Side-chain replacements in an antibody Fv against a tail assembly protein

The target was a tail assembly protein from an unclassified Sextaecvirus, possibly a single domain of it: MARKKQITIKLEDAQGEVKEYKAGKIMARTTRDAMKMYSQFEQVDEKGNPVLSEVEQIDLMIELVADSIFRREDEVTYDSILDGVESDKLTDVLQECIMNAMGISEEDVKEVEEGK

The starting Fv, with its heavy chain (HC) and light chain (LC) each numbered sequentially, was: VH: QVQLQESGPGLVKPSETLSLTCTVSGGSISSSLAFWGWIRQPPGKGLEWIGSIYHTGAAYYNPSLKSRVTISVDTSKNQFSLKMNSMTAADTAVYYCARSDLYEDDDGNIYFRSYFPYWGQGTLVTVSS VL: QSALTQPPSVSGAPGQRVAISCTGSSANGESVFLIHWYQQLPRTAPKLLIYGINNRASGVPDRFSGSQSGTSASLVITGLQPEDEADYFCQSRILFSFELVFGTGTKVTVL

In silico complex, binder last:
């Protein structure tokens, strides 16, 4: 069953209220940037060790979510994500957004629209 | 064409150490951009990744097995090996060695690909009292 | 329990379309990366089928295709053939580490 892919993020504000934000249509640039970022996570040095630390990877994920996926939401920022998501849920929240953006391509969108 | 072949005992007694070797032919461990892996499959069950190693000795392990597993490489023999301590009946499985490639981009950056296009034939290891 | 869950079995008649799901679990806060797929015929080693979501390995017919949405993925076989009767495994890596995980496996039966 084909379901609409809607990318959302829930952030707790300074008053403790949870607000939900919706990303707009995901364009090819966002998908390309997500793929490029995940390629960087796979980079190894000459000894076979990861090039990026976990903190560096998390920062790149937050930046991609704030600046690309939710680019049209002024209230979704690097800081509002860090301040609005519980520590033990941050990775899951970021990964859900980014993997959904990678799953949406021009061909995937065409296949859904032509699914008859 | 790269080929991998497992060798080692088919029977291991409970509590003893399993020692398996994978011999690589058609390519060189020391000059290949690859990770070299061990995967096992209990009869009639699914696949379980044990660990992988780079030719420099950098190794990564399944956390559930890490305390009793050591993977090593001997580039002079073009082999890599698995040692697994404290074997039990639950460790009875077909053991595969496998290769996962690295990709080099136009800028010379190297990337780990997390899948295995090359597999050995597998060797059954039975743990019996 | 595996971070990647598959249905134990699916079945279809020759010529039909079957789909195999692979659902990522983050019970310990661990997320999975891109999903790859393997076919395993009886008494043989697994064979890489699909890598990086939807890329077919060499020699794989184009009736096999993959897709991924979030941490959930699907392998689709169109025009099901008798020789497609096999076990199918998804596989991924855990984010931030080089830990690899295999799915629970799905037996495809051709009726």
């Amino acid at each position: 069953m084909a379901r609409k892919k809607q990318i959302t993020i829930k952030l707790e504000d300074a008053q403790g209220e949870v607000k939900e934000y919706k990303a707009g249509k995901i364009m090819a640039r966002t998908t390309r940037d997500a793929m490029k970022m995940y390629s960087q996570f796979e980079q190894v040095d000459e000894k076979g060790n990861p090039v990026l630390s976990e903190v560096e990877q998390i920062d790149l994920m937050i930046e991609l979510v704030a600046d690309s996926i939710f680019r049209r939401e002024d209230e979704v920022t690097y800081d509002s994500i860090l301040d609005g998501v519980e520590s033990d849920k941050l990775t899951d929240v970021l990964q859900e957004c980014i993997m959904n953006a990678m799953g949406i391509s021009e061909e995937d969108v065409k296949e859904v629209e032509e699914g008859k | 064409q790269v080929q991998l072949q497992e060798s080692g005992p088919g029977l291991v007694k409970p509590s003893e150490t399993l020692s398996l070797t994978c011999t690589v032919s058609g390519g060189s461990i020391s000059s290949s951009l690859a990770f070299w892996g061990w995967i096992r499959q209990p009869p009639g069950k699914g696949l379980e990744w044990i660990g992988s190693i780079y030719h420099t000795g950098a190794a990564y392990y399944n956390p559930s097995l890490k305390s009793r597993v050591t993977i090593s490489v001997d580039t002079s023999k073009n082999q890599f090996s698995l040692k697994m301590n404290s074997m039990t009946a639950a460790d009875t499985a077909v053991y595969y060695c496998a290769r996962s490639d690295l990709y080099e981009d136009d800028d010379g950056n190297i990337y780990f690909r997390s899948y295995f296009p090359y597999w050995g034939q597998g060797t059954l290891v039975t743990v019996s009292s | 329990q595996s971070a990647l869950t598959q249905p134990p079995s699916v079945s279809g008649a020759p010529g039909q379309r079957v789909a195999i799901s692979c659902t990522g679990s983050s019970a310990n806060g661990e997320s999975v990366f891109l999903i790859h797929w393997y076919q395993q015929l009886p008494r043989t080693a697994p064979k890489l089928l699909i890598y990086g979501i939807n890329n077919r390995a060499s020699g794989v017919p184009d009736r096999f295709s993959g897709s991924q949405s979030g941490t959930s993925a699907s392998l689709v076989i169109t025009g099901l053939q008798p020789e497609d009767e096999a076990d199918y495994f998804c596989q991924s890596r855990i984010l931030f580490s080089f830990e690899l995980v295999f799915g629970t496996g799905t037996k495809v039966t051709v009726l």

All structures and binding effects described here were predicted by computation, and none was measured in a laboratory.

The first mutant combined HC Y54R + HC L102S + LC G29D + LC R93Y. In the starting design, which served as the baseline, HC Y54 lay against target K47 and G48, and HC L102 against target V44. LC R93 grazed target F41 and E42, while LC G29 made no consistent contact. The mutant scored far below the baseline and was discarded. It could not be placed on the target reliably, so its contacts are unknown. An arginine near target K47 may have been repelled, or the lost glycine may have been needed for loop shape, but no single replacement can be blamed.

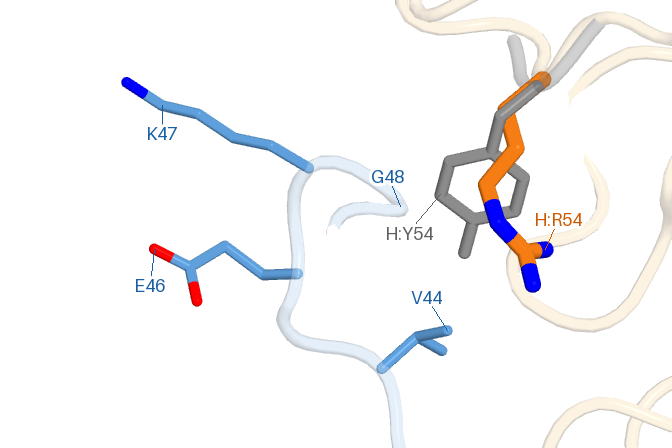
HC Y54R, overlaid on the starting pose near target V44, E46, K47 and G48, with the old side chain in gray, the new one in orange and target residues in blue. Throughout, dashed lines are the polar contacts of just the one model drawn; only those that persist from model to model count as bonds in the text.

LC L95M changed a CDR-L3 leucine that rested on target M61 and Q95. This mutant scored about level with the baseline, and leucine was retained. The methionine still reached target M61 but met F41 and T91 in place of Q95. The two side chains are nonpolar and similar in size, so either could probably cover this partly hydrophobic patch.

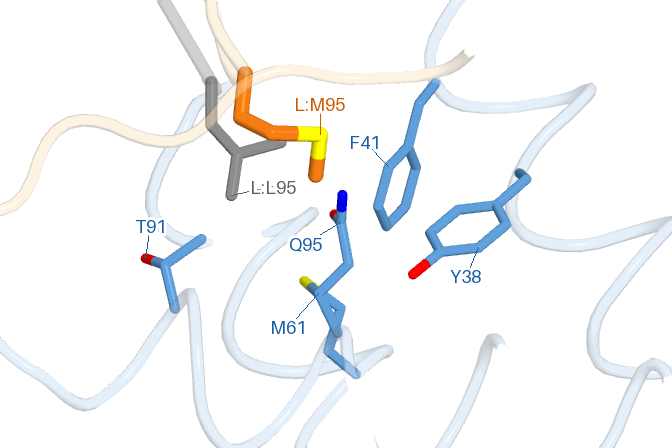
LC L95M with target Y38, F41, M61, T91 and Q95.

In CDR-H3, HC I110K replaced an isoleucine whose backbone was hydrogen-bonded to the backbone of target V44. The mutant scored above the baseline and took its place. Lysine kept the same bond and added no contact, so the contacts do not explain the gain. One possibility is that a positive charge suited this acidic stretch of the target, which includes E42, D45 and E46, although no salt bridge appeared.

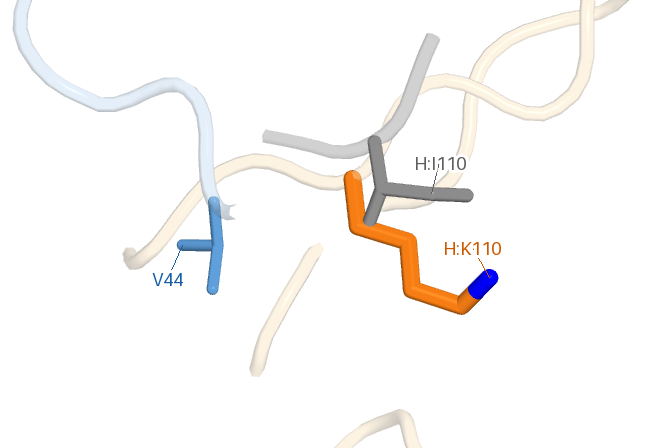
HC I110K beside target V44.

LC F96T shortened a CDR-L3 side chain that spread across target E54, Q57, I58, M61 and T91. The result was about even with the baseline, and phenylalanine stayed. Threonine reached only target E54 and Q57, while the backbone of LC G29 gained a hydrogen bond to target T91. That bond may have offset the lost nonpolar contact, or the ring may have contributed less than its broad footprint suggested.

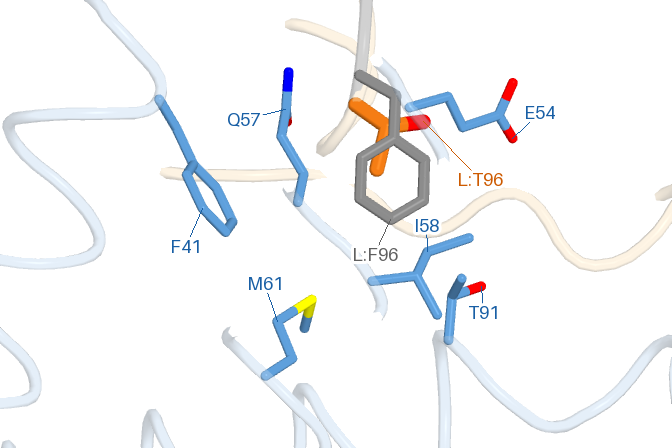
LC F96T with target F41, E54, Q57, I58, M61 and T91.

HC F35T removed a CDR-H1 ring that leaned on target G48. It scored much like the baseline and was not adopted. Threonine had no lasting contact with the target. The hydrogen bond from HC Y60 to target N49 and the contact of HC L102 with target V44 also disappeared, while LC L95 met target F41. These contacts around the target loop were apparently easy to trade away.

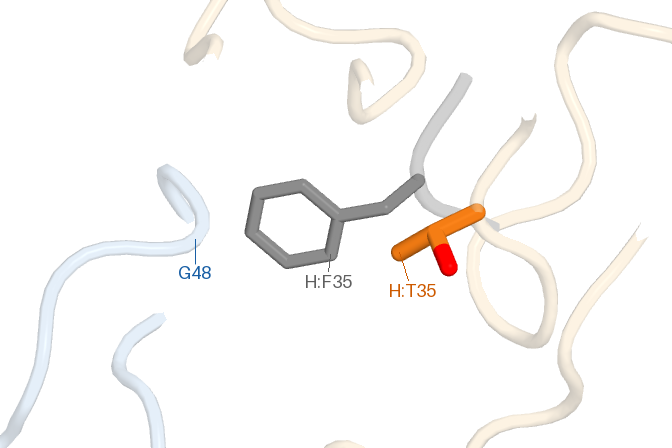
HC F35T near target G48.

The CDR-L1 replacement LC E30V concerned a glutamate that only brushed target D92. The mutant scored neither clearly above nor clearly below the baseline, so glutamate remained. Valine was just as marginal a neighbor. Removing a negative charge near an aspartate can relieve repulsion, but this side chain was probably too peripheral for that to matter.

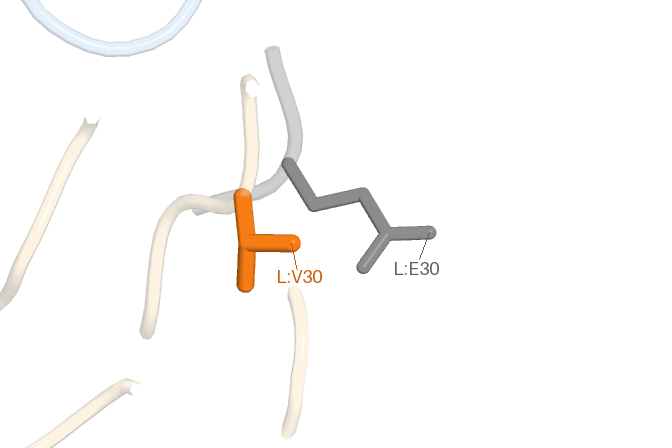
LC E30V, with no target residue close enough to be drawn.

LC F98N put a small polar residue in place of a CDR-L3 ring that contacted target V44, N49 and P50. Again the score was about unchanged, and the baseline stood. Asparagine gave up those contacts and hydrogen-bonded to the backbone of target G48. Nearby residues adjusted, with LC F33 reaching target F41 and LC L34 moving from target M99 to Y38. A polar bond may thus have roughly compensated for the nonpolar surface lost.

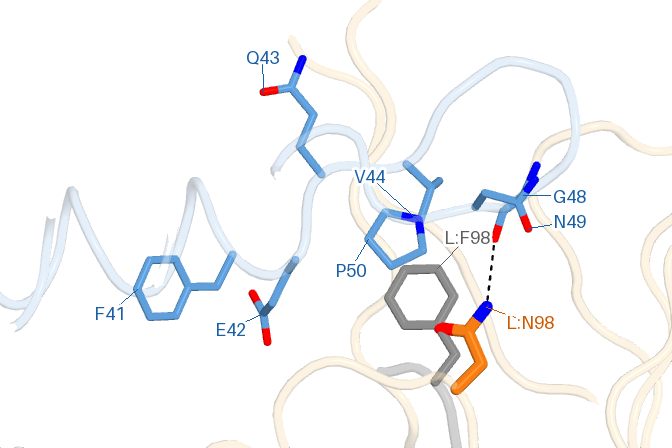
LC F98N with target F41, E42, Q43, V44, G48, N49 and P50.

HC F112R altered a CDR-H3 residue joined to target E42 by a hydrogen bond between their backbones. The mutant scored on a par with the baseline and was set aside. Arginine preserved that bond, formed a salt bridge with target E42 and touched V44, and LC R93 also paired with E42. Meanwhile HC A58 lost contact with target G48, and HC L102 with V44. Charged groups must shed water to pair, a cost that may have cancelled the benefit of the salt bridges.

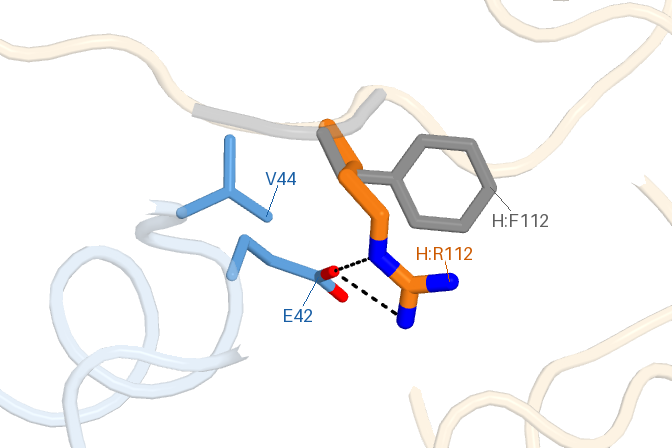
HC F112R with target E42 and V44.

At the same position, HC F112Y added a hydroxyl to the phenylalanine whose backbone bound target E42. This mutant scored above the baseline and was carried forward, together with HC K110. Tyrosine made the same backbone bond, and the gains appeared elsewhere: the LC G29 backbone and LC S31 hydrogen-bonded to target T91, and LC N54 met target I104. HC L102 lost contact with target V44. Since arginine had not helped, polarity alone was an unlikely cause. A ring with a polar tip may have seated the Fv slightly differently.

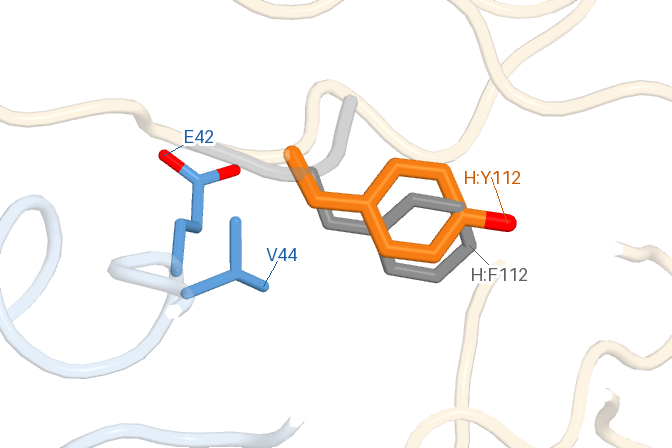
HC F112Y with target E42 and V44.

The next mutant was HC Y111L + LC S31K + LC F96H + LC F98Q. HC Y111 had lain along target S39, E42 and Q43, and LC S31 had hydrogen-bonded to target T91 and D92. LC F96 had covered the target patch around I58 and M61, and LC F98 had met target V44 and P50. The combination scored below the baseline and was rejected. Leucine kept the tyrosine's partners, lysine formed a salt bridge with target D92, and histidine hydrogen-bonded to target Q57. However, histidine missed target M61 and T91, glutamine touched only P50, and the light chain lost its contacts with target I104. Polar residues had been tolerated singly at LC 96 and LC 98, so the drop may reflect accumulated losses or either of the other replacements.

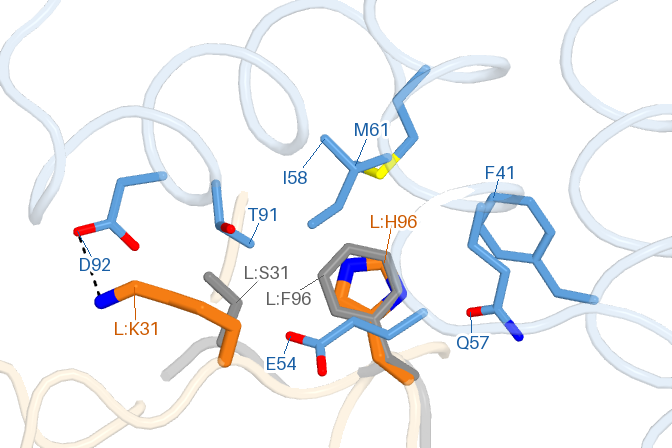
LC F96H and LC S31K with target F41, E54, Q57, I58, M61, T91 and D92.

HC A58T enlarged a CDR-H2 alanine that sat at the fringe of target K47, G48 and N49. It scored about the same as the baseline, which kept its alanine. Threonine hydrogen-bonded to the backbone of target K47, but HC Y60 lost its bond to target N49, and LC G29 and LC S31 lost theirs to target T91. The new bond seems to have come as an exchange rather than an addition.

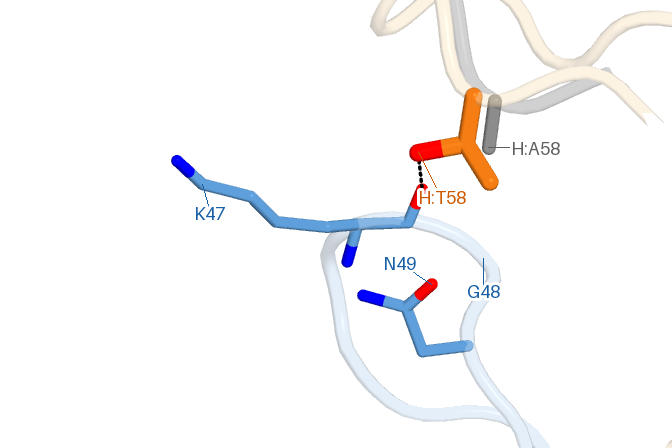
HC A58T with target K47, G48 and N49.

HC N109L + LC S31D + LC F33M + LC F98M changed both chains. HC N109 had hydrogen-bonded to target Q43, and LC S31 to target T91 and D92. LC F33 had rested against target Y38, F41 and E42, and LC F98 against target V44 and P50. The mutant scored above the baseline and became the new one, with all four replacements. Leucine lay against target Q43, while the methionines at LC 33 and LC 98 retained only Y38 and P50, respectively. Aspartate touched target Q95 but sat close to the like charge of D92, normally a drawback. Elsewhere HC R113 gained a hydrogen bond to target S39, LC L34 met Y38 and HC F35 met G48, while light-chain contacts with target I104 and S105 were lost. Flexible methionines may have let the loops settle against the target helix bearing Y38 and S39, but the credit cannot be divided.

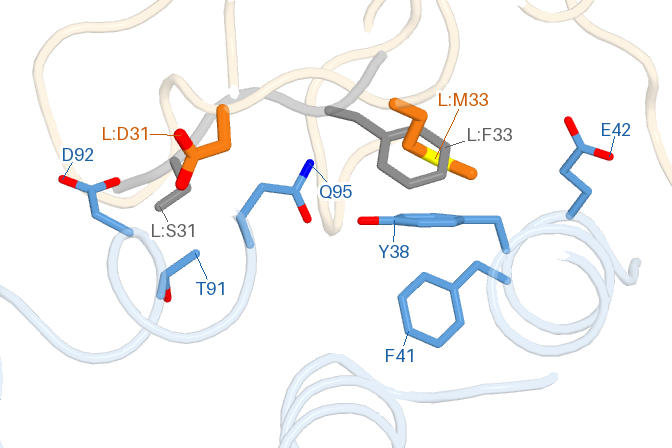
LC F33M and LC S31D with target Y38, F41, E42, T91, D92 and Q95.

LC F96Y added a hydroxyl to the ring spanning target E54, Q57, I58, M61 and T91. The mutant scored close to the baseline and was not kept. Tyrosine preserved the whole footprint and hydrogen-bonded to target T91, and LC L95 gained contact with target Q95. The hydroxyl perhaps only swapped a bond to water for one to the target. As with threonine, this position proved tolerant.

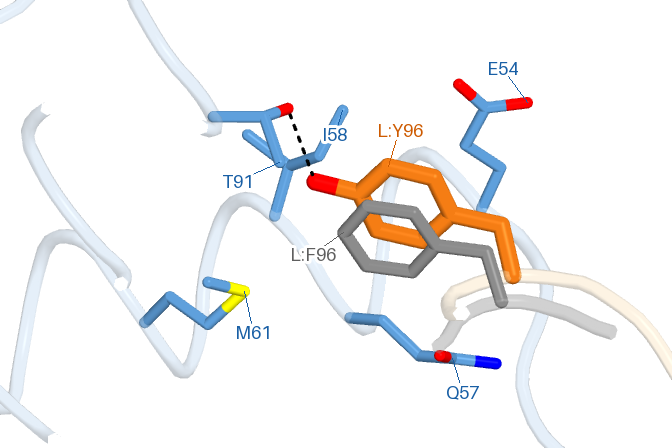
LC F96Y with target E54, Q57, I58, M61 and T91.

HC Y60V removed a CDR-H2 tyrosine that hydrogen-bonded to target N49 and the backbone of G48. The score stayed about level, and the baseline was left unchanged. Valine made no persistent contact with the target. The tyrosine's bonds therefore seemed to contribute little, as is common at an interface edge where water can replace them.

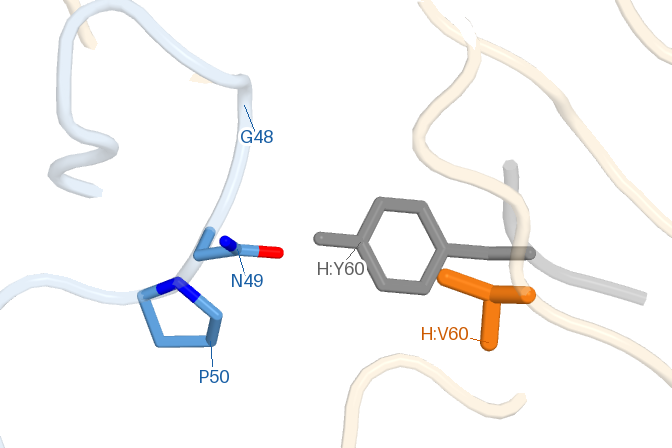
HC Y60V near target G48, N49 and P50.

HC F35L + HC Y54A + HC Y60F + HC Y111W changed several aromatic residues together. HC F35 had touched target G48, HC Y54 had covered K47 and G48, HC Y60 had bonded to G48 and N49, and HC Y111 had lain along S39, E42 and Q43. This mutant scored far below the baseline and was dropped. Leucine lost contact, while alanine and phenylalanine only skimmed the target loop. Tryptophan kept target S39 and Q43 but exchanged E42 for Q40. Because HC 35 and HC 60 had each tolerated a single replacement, suspicion falls on HC 54, HC 111 or the combined loss of contact with the loop.

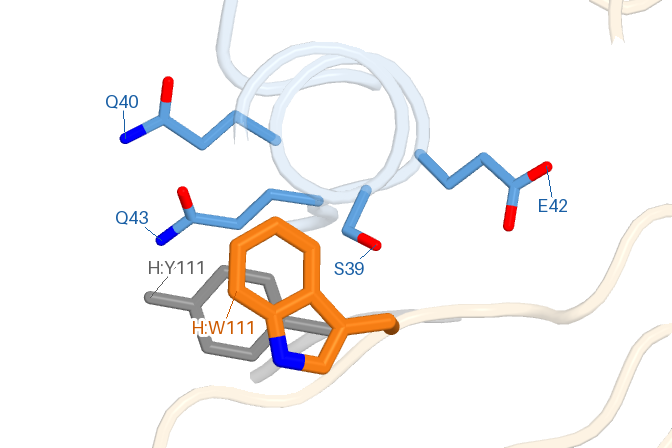
HC Y111W with target S39, Q40, E42 and Q43.

HC L109N + HC K110I + HC Y112F + LC D31S restored starting residues while leaving LC M33 and LC M98 in place. HC L109 had touched target Q43, the backbones of HC K110 and HC Y112 had bonded to target V44 and E42, and LC D31 had sat by target D92 and Q95. The mutant scored below the baseline and was not adopted. Asparagine and serine regained hydrogen bonds to target Q43 and D92, both backbone bonds survived, and isoleucine touched target V44. LC M33 shifted from target Y38 to F41, and HC F35 left G48. The decline was consistent with undoing HC I110K and HC F112Y, each of which had helped singly, although it did not isolate either.

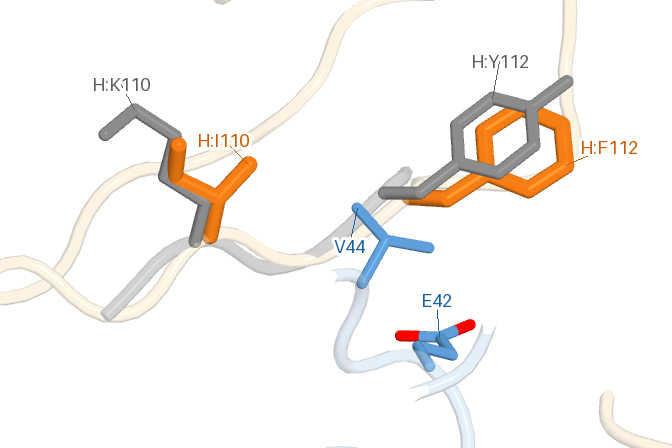
HC K110I and HC Y112F with target E42 and V44.

The best design overall carried HC N109L + HC I110K + HC F112Y + LC S31D + LC F33M + LC F98M. It scored far above the starting design, and its interface was predicted with confidence.

Its sequence was: VH: QVQLQESGPGLVKPSETLSLTCTVSGGSISSSLAFWGWIRQPPGKGLEWIGSIYHTGAAYYNPSLKSRVTISVDTSKNQFSLKMNSMTAADTAVYYCARSDLYEDDDGLKYYRSYFPYWGQGTLVTVSS VL: QSALTQPPSVSGAPGQRVAISCTGSSANGEDVMLIHWYQQLPRTAPKLLIYGINNRASGVPDRFSGSQSGTSASLVITGLQPEDEADYFCQSRILFSMELVFGTGTKVTVL

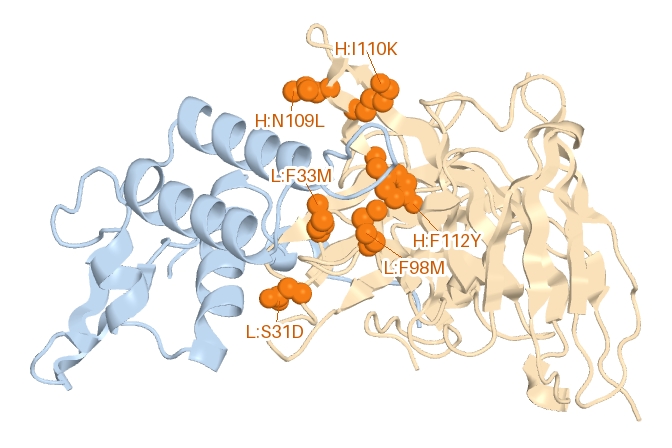
The whole final complex, with the target in pale blue, the Fv in pale orange and the side chains that differ from the start as orange spheres.

The predictions favor a binder whose CDR-H3 follows the target from S39 to V44, with backbone hydrogen bonds from HC 110 to target V44 and from HC 112 to target E42. Lysine at HC 110 and tyrosine at HC 112 have the most direct support. Beside them, HC R113 bonded to target S39 and formed a salt bridge with E42. Tyrosines at HC 54, over target K47 and G48, and at HC 111 are prudent to keep, since every mutant that replaced either scored lower, though always with other changes present.

On the light chain, the modelled interface used nonpolar side chains: LC M33 and LC L34 against target Y38, LC L95 and LC F96 over the target patch of F41, I58 and M61, and LC M98 against target P50. The two methionines, HC L109 and LC D31 were favored only as a group. LC 30, 95, 96 and 98 and HC 35, 58 and 60 accepted the single replacements tried. The predictions argue against stripping several aromatic contacts at once, and against choosing a residue merely because it adds a hydrogen bond or salt bridge, which repeatedly brought no gain against this target.